A nanobody against an AlpA family phage regulatory protein

Our target is a bacterial phage regulatory protein of the AlpA family, and the sequence here may cover just one domain of it. The site we are looking at brings together strands from the beginning and middle of the chain, the end of a helix, and the C-terminal tail.

The target sequence is: MRNRLLRSAVMDQRTPYKRERRRELEKLGLHPPRIMLSARCAVWLEQEVDRWQAALAAGCNESEVRELVGRMVAEREQGKTSA

The binder is a nanobody of 122 residues, and it starts as: QVQLQESGGGLVQAGGSLRLSCAASGNTYKFIRMGWYRQAPGKEREFVAGIDAVGSTTYADSVKGRFTISRDNAKNTVYLQMNSLKPEDTAVYYCAVMAILDEETLEYRTYWGQGTQVTVSS

This is the structural model for those sequences.
Amino acid sequence: MRNRLLRSAVMDQRTPYKRERRRELEKLGLHPPRIMLSARCAVWLEQEVDRWQAALAAGCNESEVRELVGRMVAEREQGKTSA
Amino acid sequence: QVQLQESGGGLVQAGGSLRLSCAASGNTYKFIRMGWYRQAPGKEREFVAGIDAVGSTTYADSVKGRFTISRDNAKNTVYLQMNSLKPEDTAVYYCAVMAILDEETLEYRTYWGQGTQVTVSS
């Protein structure tokens, strides 16, 4: 798979959540956190979105999703995101 | 595509200061994250500090208040000012940059520097 970033329009197409709900989920630690390209441009790591969607499809509860998102953040900070 | 040149490491007494630099060059669309990691002998590499494209900073708890990350976008250079150094800060310090390679696809890649040794004597 390619290492790429997804814009908001692609996120709108890939998920059942609207932008406002996605923003809420991000604040709750239940959605992969955004990366800002500029003050007005947010993007998401495709690999993280794929993992997140798979967890939702597997029926993970909120605690499990929060743990997954926490690991994503730790992996970013430890340099373990795939190249 | 991207080359990183680290500098500023060395030997310093506890309580002293060092400033690390990492200049990024190459044909890319944008550098969206730049940061510093370190690895001490026998330990896993750990995050030290990061700065994003809008200037927002993040620090590991062990360095907060002592280290400051900054970047110069005109030079594509990230800096780490290290103050109040302790022997436990001894490590090889690596810079890492997250670069978007293509504006249309938003394909990205993370590049790592070769590392610079920081040694803090007691």
């Amino acid at each position: 798979m390619r290492n790429r970033l997804l814009r908001s329009a692609v996120m709108d197409q890939r998920t059942p959540y609207k932008r406002e709900r996605r923003r809420e989920l991000e604040k709750l630690g239940l959605h992969p956190p955004r990366i800002m390209l500029s003050a007005r441009c947010a993007v998401w790591l495709e690999q993280e979105v794929d993992r997140w969607q798979a967890a939702l499809a597997a029926g993970c509860n909120e605690s499990e999703v929060r743990e997954l998102v926490g690991r994503m953040v730790a992996e970013r900070e430890q340099g373990k995101t795939s190249a | 595509q991207v080359q990183l040149q680290e500098s500023g490491g060395g030997l310093v007494q506890a309580g002293g200061s060092l400033r690390l630099s990492c200049a990024a060059s190459g044909n890319t669309y944008k550098f969206i994250r730049m940061g510093w990691y370190r690895q001490a002998p026998g330990k896993e590499r750990e995050f030290v500090a990061g700065i994003d494209a809008v200037g927002s900073t993040t620090y590991a708890d062990s360095v907060k208040g002592r280290f400051t990350i900054s970047r110069d976008n005109a030079k594509n250079t990230v800096y780490l000012q290290m103050n109040s150094l302790k022997p436990e800060d001894t490590a090889v310090y690596y810079c890492a940059v997250m670069a978007i390679l293509d504006e249309e696809t938003l394909e990205y890649r993370t590049y790592w520097g070769q590392g610079t040794q920081v040694t803090v004597s007691s």

Residues are numbered sequentially along each chain, without an antibody numbering scheme. Every structure here, and every verdict on whether binding goes up, goes down or holds steady, comes from computation rather than measurement.

In the starting model, the binder's CDR3 runs along the target's first strand at N3, R4 and L5. CDR1 and CDR2 meet the target around M36, L37 and S38, while the framework faces the stretch from R76 to G79. We compare each candidate with the working design, meaning the best one so far.

We begin with E107D in CDR3, and predicted binding is essentially unchanged. The glutamate only grazes the target's N3 and R4, whereas the shorter aspartate forms a salt bridge with the target's R2. Charge pairs at an exposed chain end compete with water, which may be why this one brings no clear gain. We keep the starting design.

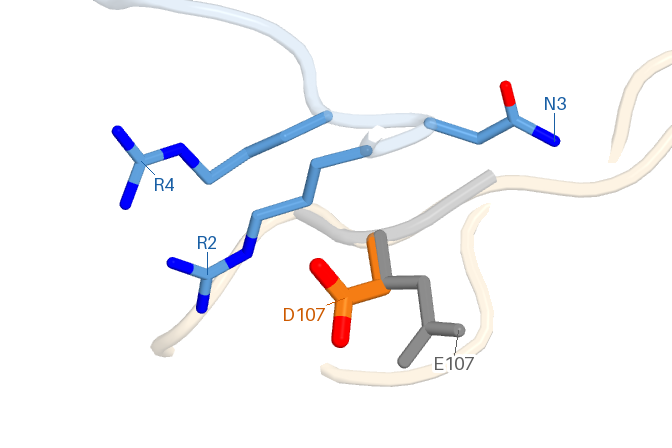
E107D beside the target's R2, N3 and R4, with the old side chain in gray, the new one in orange and target residues in blue. Only one of the repeated predictions is pictured each time, with dashes for its possible hydrogen bonds; a bond that most other predictions lack is treated as absent in the text.

With M98L, also in CDR3, predicted affinity falls. The methionine lies at the edge of a hydrophobic group of target residues, L5, I35 and L45, touching them lightly. The leucine candidate has no reliable modelled pose, so we can only suppose that a flexible, unbranched chain fits this space more easily than a branched one.

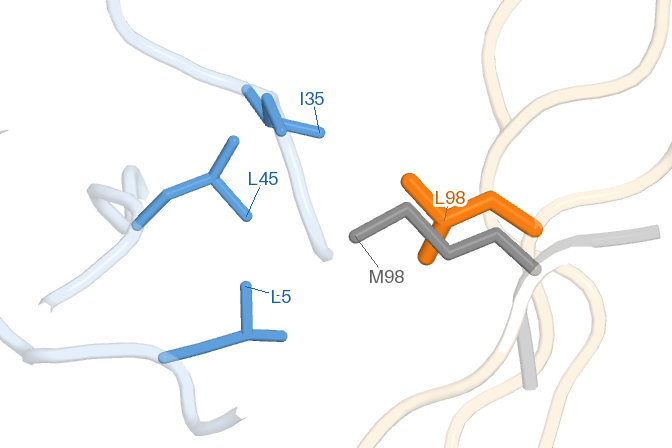
M98L with the target's L5, I35 and L45.

The next candidate combines R33G in CDR1 with T105L in CDR3, and predicted binding is greatly reduced. The binder's R33 sits near a like charge, the target's R76, and T105 brushes the target's R2, R4 and L5. Removing a repulsion sounds helpful, but glycine also loosens a backbone, and leucine adds bulk. With no trustworthy pose, we cannot assign the loss to either substitution.

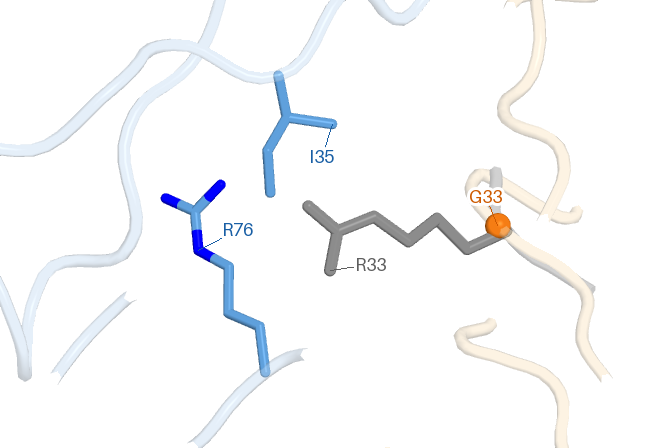
R33G with the target's I35 and R76.

D102P in CDR3 lowers predicted affinity. The aspartate has no lasting contact with the target, and the proline candidate cannot be placed with confidence, so contacts do not explain this. Proline restricts the backbone and may disturb the shape of the loop.

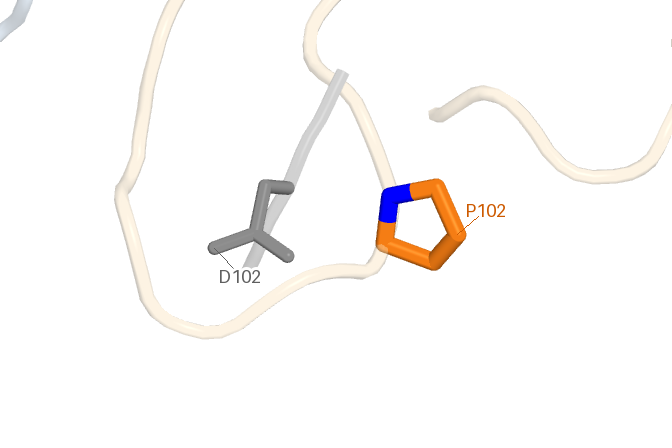
D102P laid onto the earlier design's pose, with no target residue near enough to be drawn.

In CDR2, A53D and V54G together leave predicted binding about where it was. Position 53 stays in slight contact with the target's M36 and L37, while the glycine gives up the valine's packing against M36 and S38. Elsewhere, the binder's I32 picks up the target's L5 and I35, and its I100 loses L37. These shifts may roughly cancel, and we carry neither substitution forward.

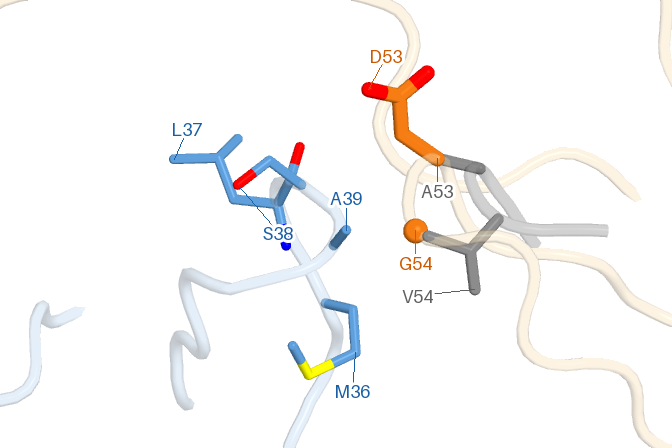
A53D and V54G with the target's M36, L37, S38 and A39.

Back in CDR3, we have Y108D, and predicted affinity falls sharply. The tyrosine makes a backbone-to-backbone hydrogen bond with the target's N3, packs against N3, R4, L5 and L45, and hydrogen bonds to Q47. The aspartate candidate yields no dependable pose. The likely trouble is that a small charged group cannot cover this partly hydrophobic surface as a ring does.

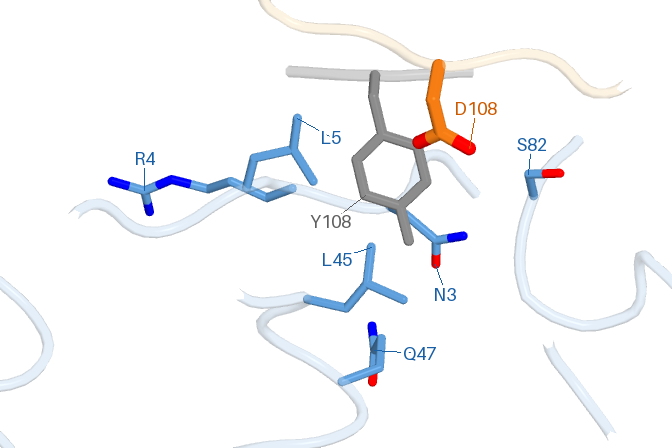
Y108D with the target's N3, R4, L5, L45, Q47 and S82.

When the substitution is V54F in CDR2, predicted binding is reduced. Valine and phenylalanine both pack against the target's M36 and S38, so the larger ring finds no new partner. The contacts give no clear cause, though a bulky group may be awkward here, given that glycine was tolerated alongside A53D.

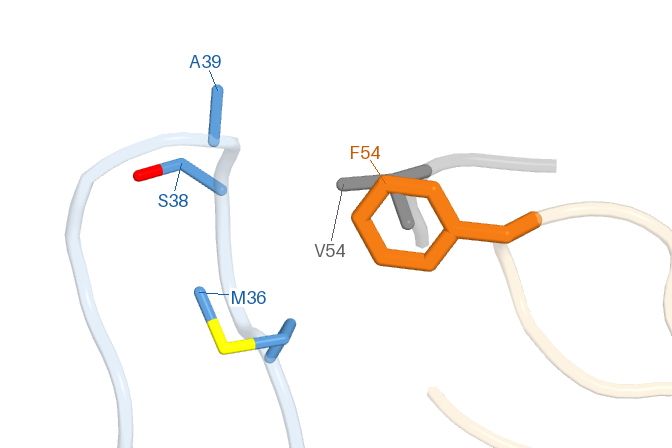
V54F with the target's M36, S38 and A39.

Now take Y108F in CDR3, for which predicted affinity rises. Phenylalanine keeps the backbone hydrogen bond to the target's N3 and the packing against N3, R4, L5 and L45. It loses the hydrogen bond to Q47 and adds contact with S82 in the target's tail. Set this beside the aspartate, and the ring appears to be what matters, while the hydroxyl is dispensable and perhaps costly to shield from water. This becomes the working design.

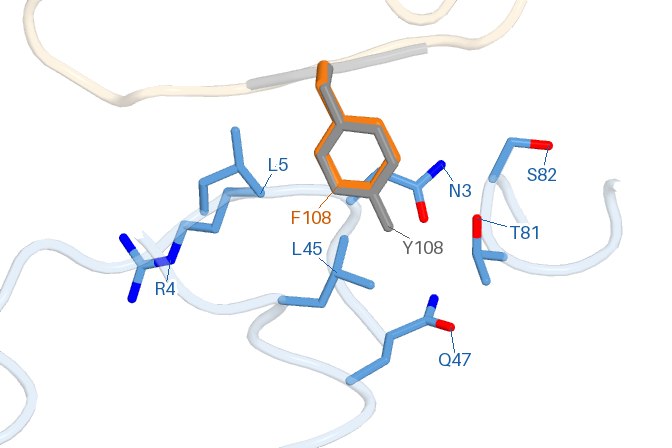
Y108F with the target's N3, R4, L5, L45, Q47, T81 and S82.

A53T in CDR2 makes little difference to predicted binding. Where alanine just reaches the target's M36 and L37, threonine hydrogen bonds to the backbone of M36. The binder's Y37 and V54 also gain contacts, but its I100 loses the target's L37. The new bond may simply replace one with water, and we stay with alanine.

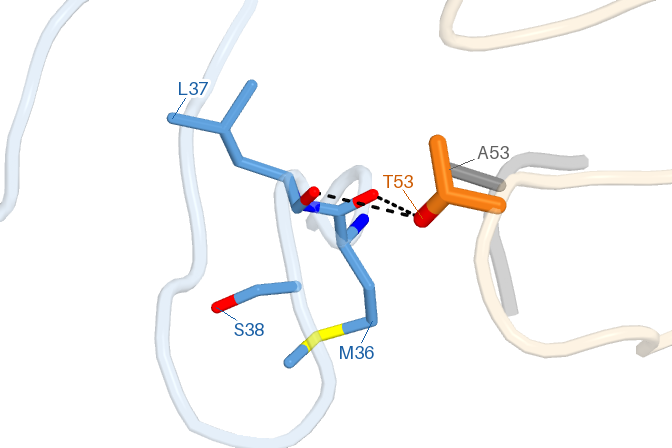
A53T with the target's M36, L37 and S38.

Predicted affinity holds about level with K30S in CDR1. The lysine hydrogen bonds to the backbone of the target's L37, which serine scarcely reaches. Meanwhile, the binder's I32 gains packing against the target's I35 and M36, and its R33 against I35. Either the lost bond is worth little or those neighbours make up for it. The working design keeps K30.

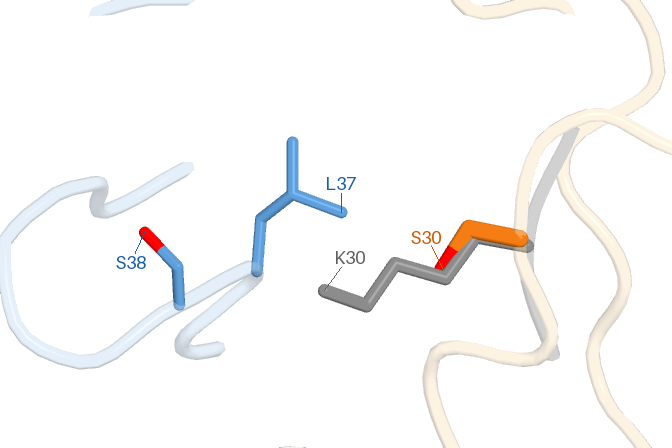
K30S with the target's L37 and S38.

With L106E in CDR3, predicted binding is severely reduced. The leucine pairs its backbone with that of the target's L5 and lays its side chain against L5 and R7. You might expect glutamate to welcome a nearby arginine, yet no convincing pose emerges. The leucine probably uses the hydrocarbon stem of R7 as a packing surface, which a carboxylate would suit poorly.

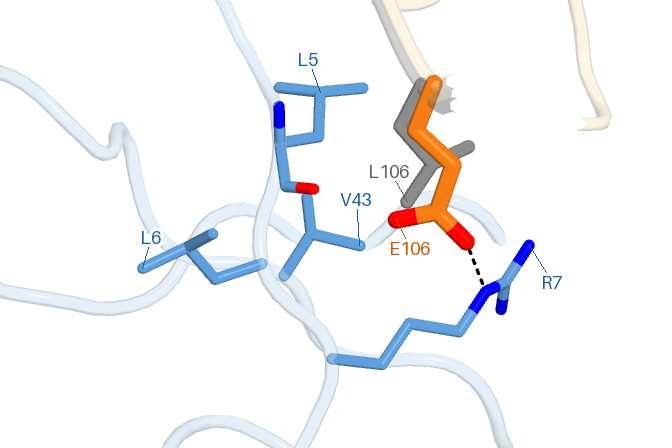
L106E with the target's L5, L6, R7 and V43.

L106I, at the same position, brings a steep fall in predicted affinity. Isoleucine matches leucine in size and is just as hydrophobic, but this candidate cannot be placed reliably either. It branches closer to the backbone, so we infer that the fit against the target's L5 and R7 depends on shape as well as greasiness.

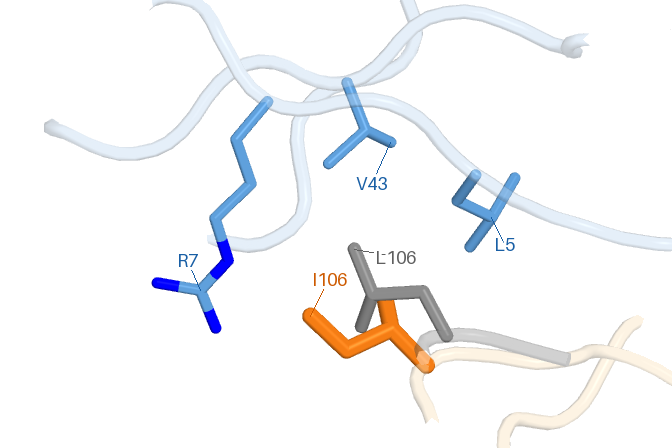
L106I with the target's L5, R7 and V43.

For I100T in CDR3, predicted binding is reduced. Isoleucine rests against the target's L5 and L37, bridging the two strand regions, whereas the smaller, polar threonine hardly meets either. The binder's I32 gains contact with L5, and its R33 and Y37 with the target's A83, but these apparently do not replace the lost hydrophobic packing.

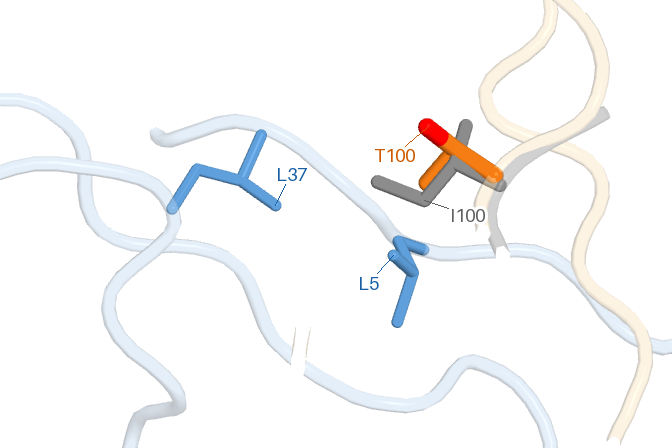
I100T with the target's L5 and L37.

Then comes L106A in CDR3, and predicted affinity drops a long way. There is no credible pose to inspect, but alanine is presumably too short to cover the target's L5 and R7. A charged, a differently branched and a smaller side chain all fare badly here, which suggests a close fit to leucine itself.

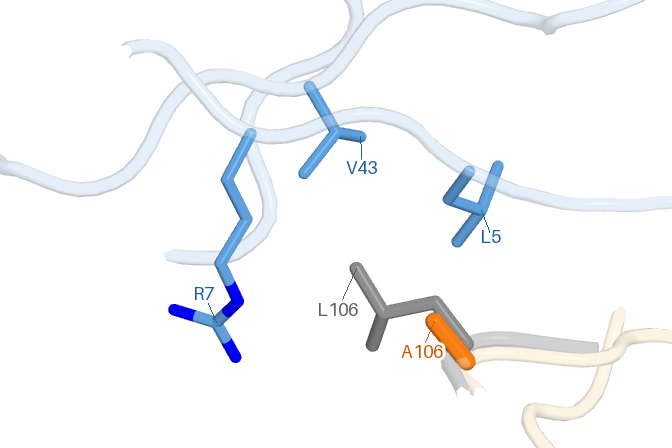
L106A with the target's L5, R7 and V43.

Further along CDR3, T110P weakens predicted binding. Threonine packs against the target's S82, while proline meets A83 instead, and the binder's M98 takes up contact with S82. That exchange does not obviously explain the loss. Proline has no backbone hydrogen to donate and may strain the base of the loop.

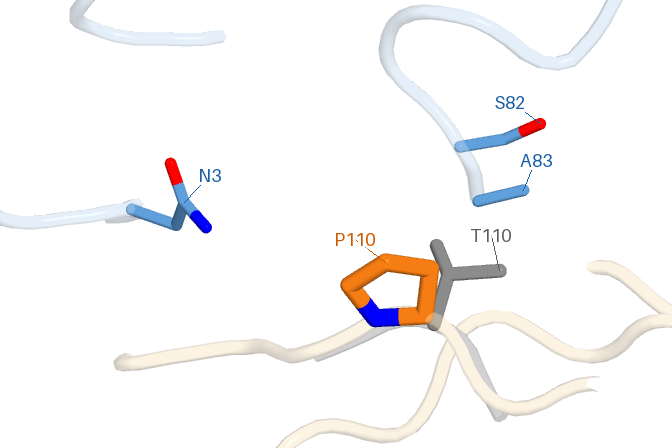
T110P with the target's N3, S82 and A83.

We return to CDR1 for K30Y, where predicted affinity falls. Tyrosine retains a hydrogen bond to the backbone of the target's L37 and adds packing against that residue, so the contacts do not account for the result. Since serine was tolerated, this position may accommodate a small or flexible side chain more readily than a rigid ring.

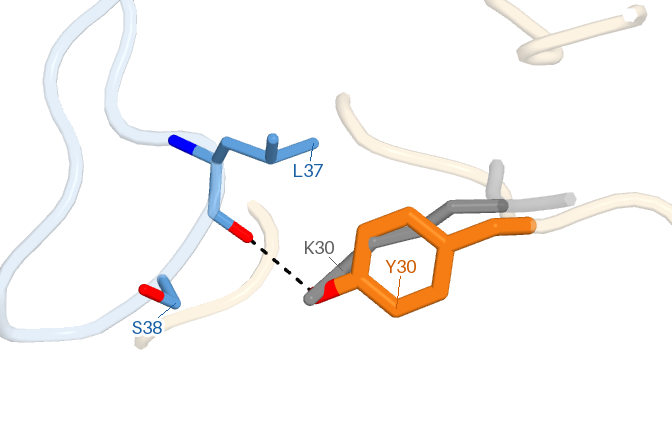
K30Y with the target's L37 and S38.

Pair T58K in CDR2 with E107D in CDR3, and predicted binding is improved. Threonine barely reaches the target's E77, but the longer lysine lies against it and forms a salt bridge. The aspartate again trades slight contact with the target's N3 and R4 for a salt bridge with R2. The binder's I32 and R33 also gain packing around the target's I35, while its I100 loses L37. E107D alone was neutral in the starting design, which hints at a role for the lysine, but T58K is never tested alone and the two may cooperate. Both enter the working design.

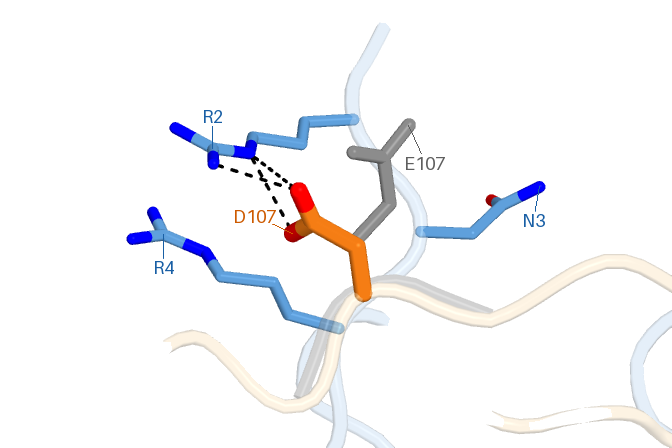
E107D with the target's R2, N3 and R4.

With T110N in CDR3, predicted affinity rises. In the current working design, the threonine packs against the target's A83. Asparagine lies against S82 and hydrogen bonds to the backbone of T81. The binder's R33 also gains a hydrogen bond to the backbone of A83, and its M98 packs against the target's I35 and S82. Unlike proline, asparagine leaves the binder's backbone unrestricted and offers an amide that plausibly helps settle the target's tail. We keep it.

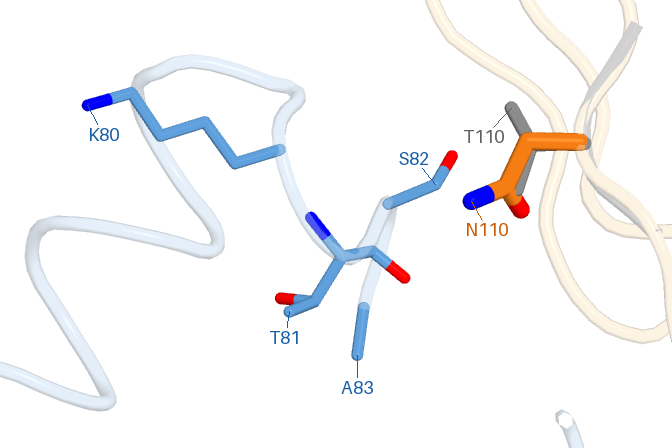
T110N with the target's K80, T81, S82 and A83.

That candidate is the best overall. It carries T58K, E107D, Y108F and T110N, its interface is modelled with confidence, and its predicted binding is far better than that of the starting design.

Its sequence is: QVQLQESGGGLVQAGGSLRLSCAASGNTYKFIRMGWYRQAPGKEREFVAGIDAVGSTKYADSVKGRFTISRDNAKNTVYLQMNSLKPEDTAVYYCAVMAILDEETLDFRNYWGQGTQVTVSS

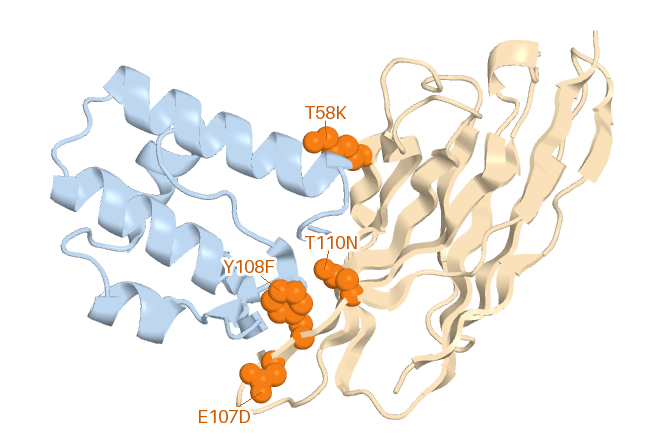
The final complex, with the target in pale blue, the binder in pale orange and the side chains that differ from the start as orange spheres.

So what does this target want from a binder? Above all, the predictions favor a CDR3 that pairs its backbone with the target's N3 and L5 and covers that strand with well-fitted hydrophobic side chains. That means leucine at binder position 106 and an aromatic ring at 108, with phenylalanine preferred to tyrosine. They are supported by a flexible methionine at 98 and an isoleucine at 100, both against the target's L5, and by I32 against the target's I35, M36 and L37.

Around that core, the predictions favor complementary polar groups: lysine at 58 for the target's E77 together with aspartate at 107 for its R2, and asparagine at 110 for the backbone of its tail. They disfavor acids at 106 and 108, even a conservative swap at 106, leucine at 98, threonine at 100, proline at 102 or 110, bulky rings at 30 or 54, and the combination of R33G with T105L.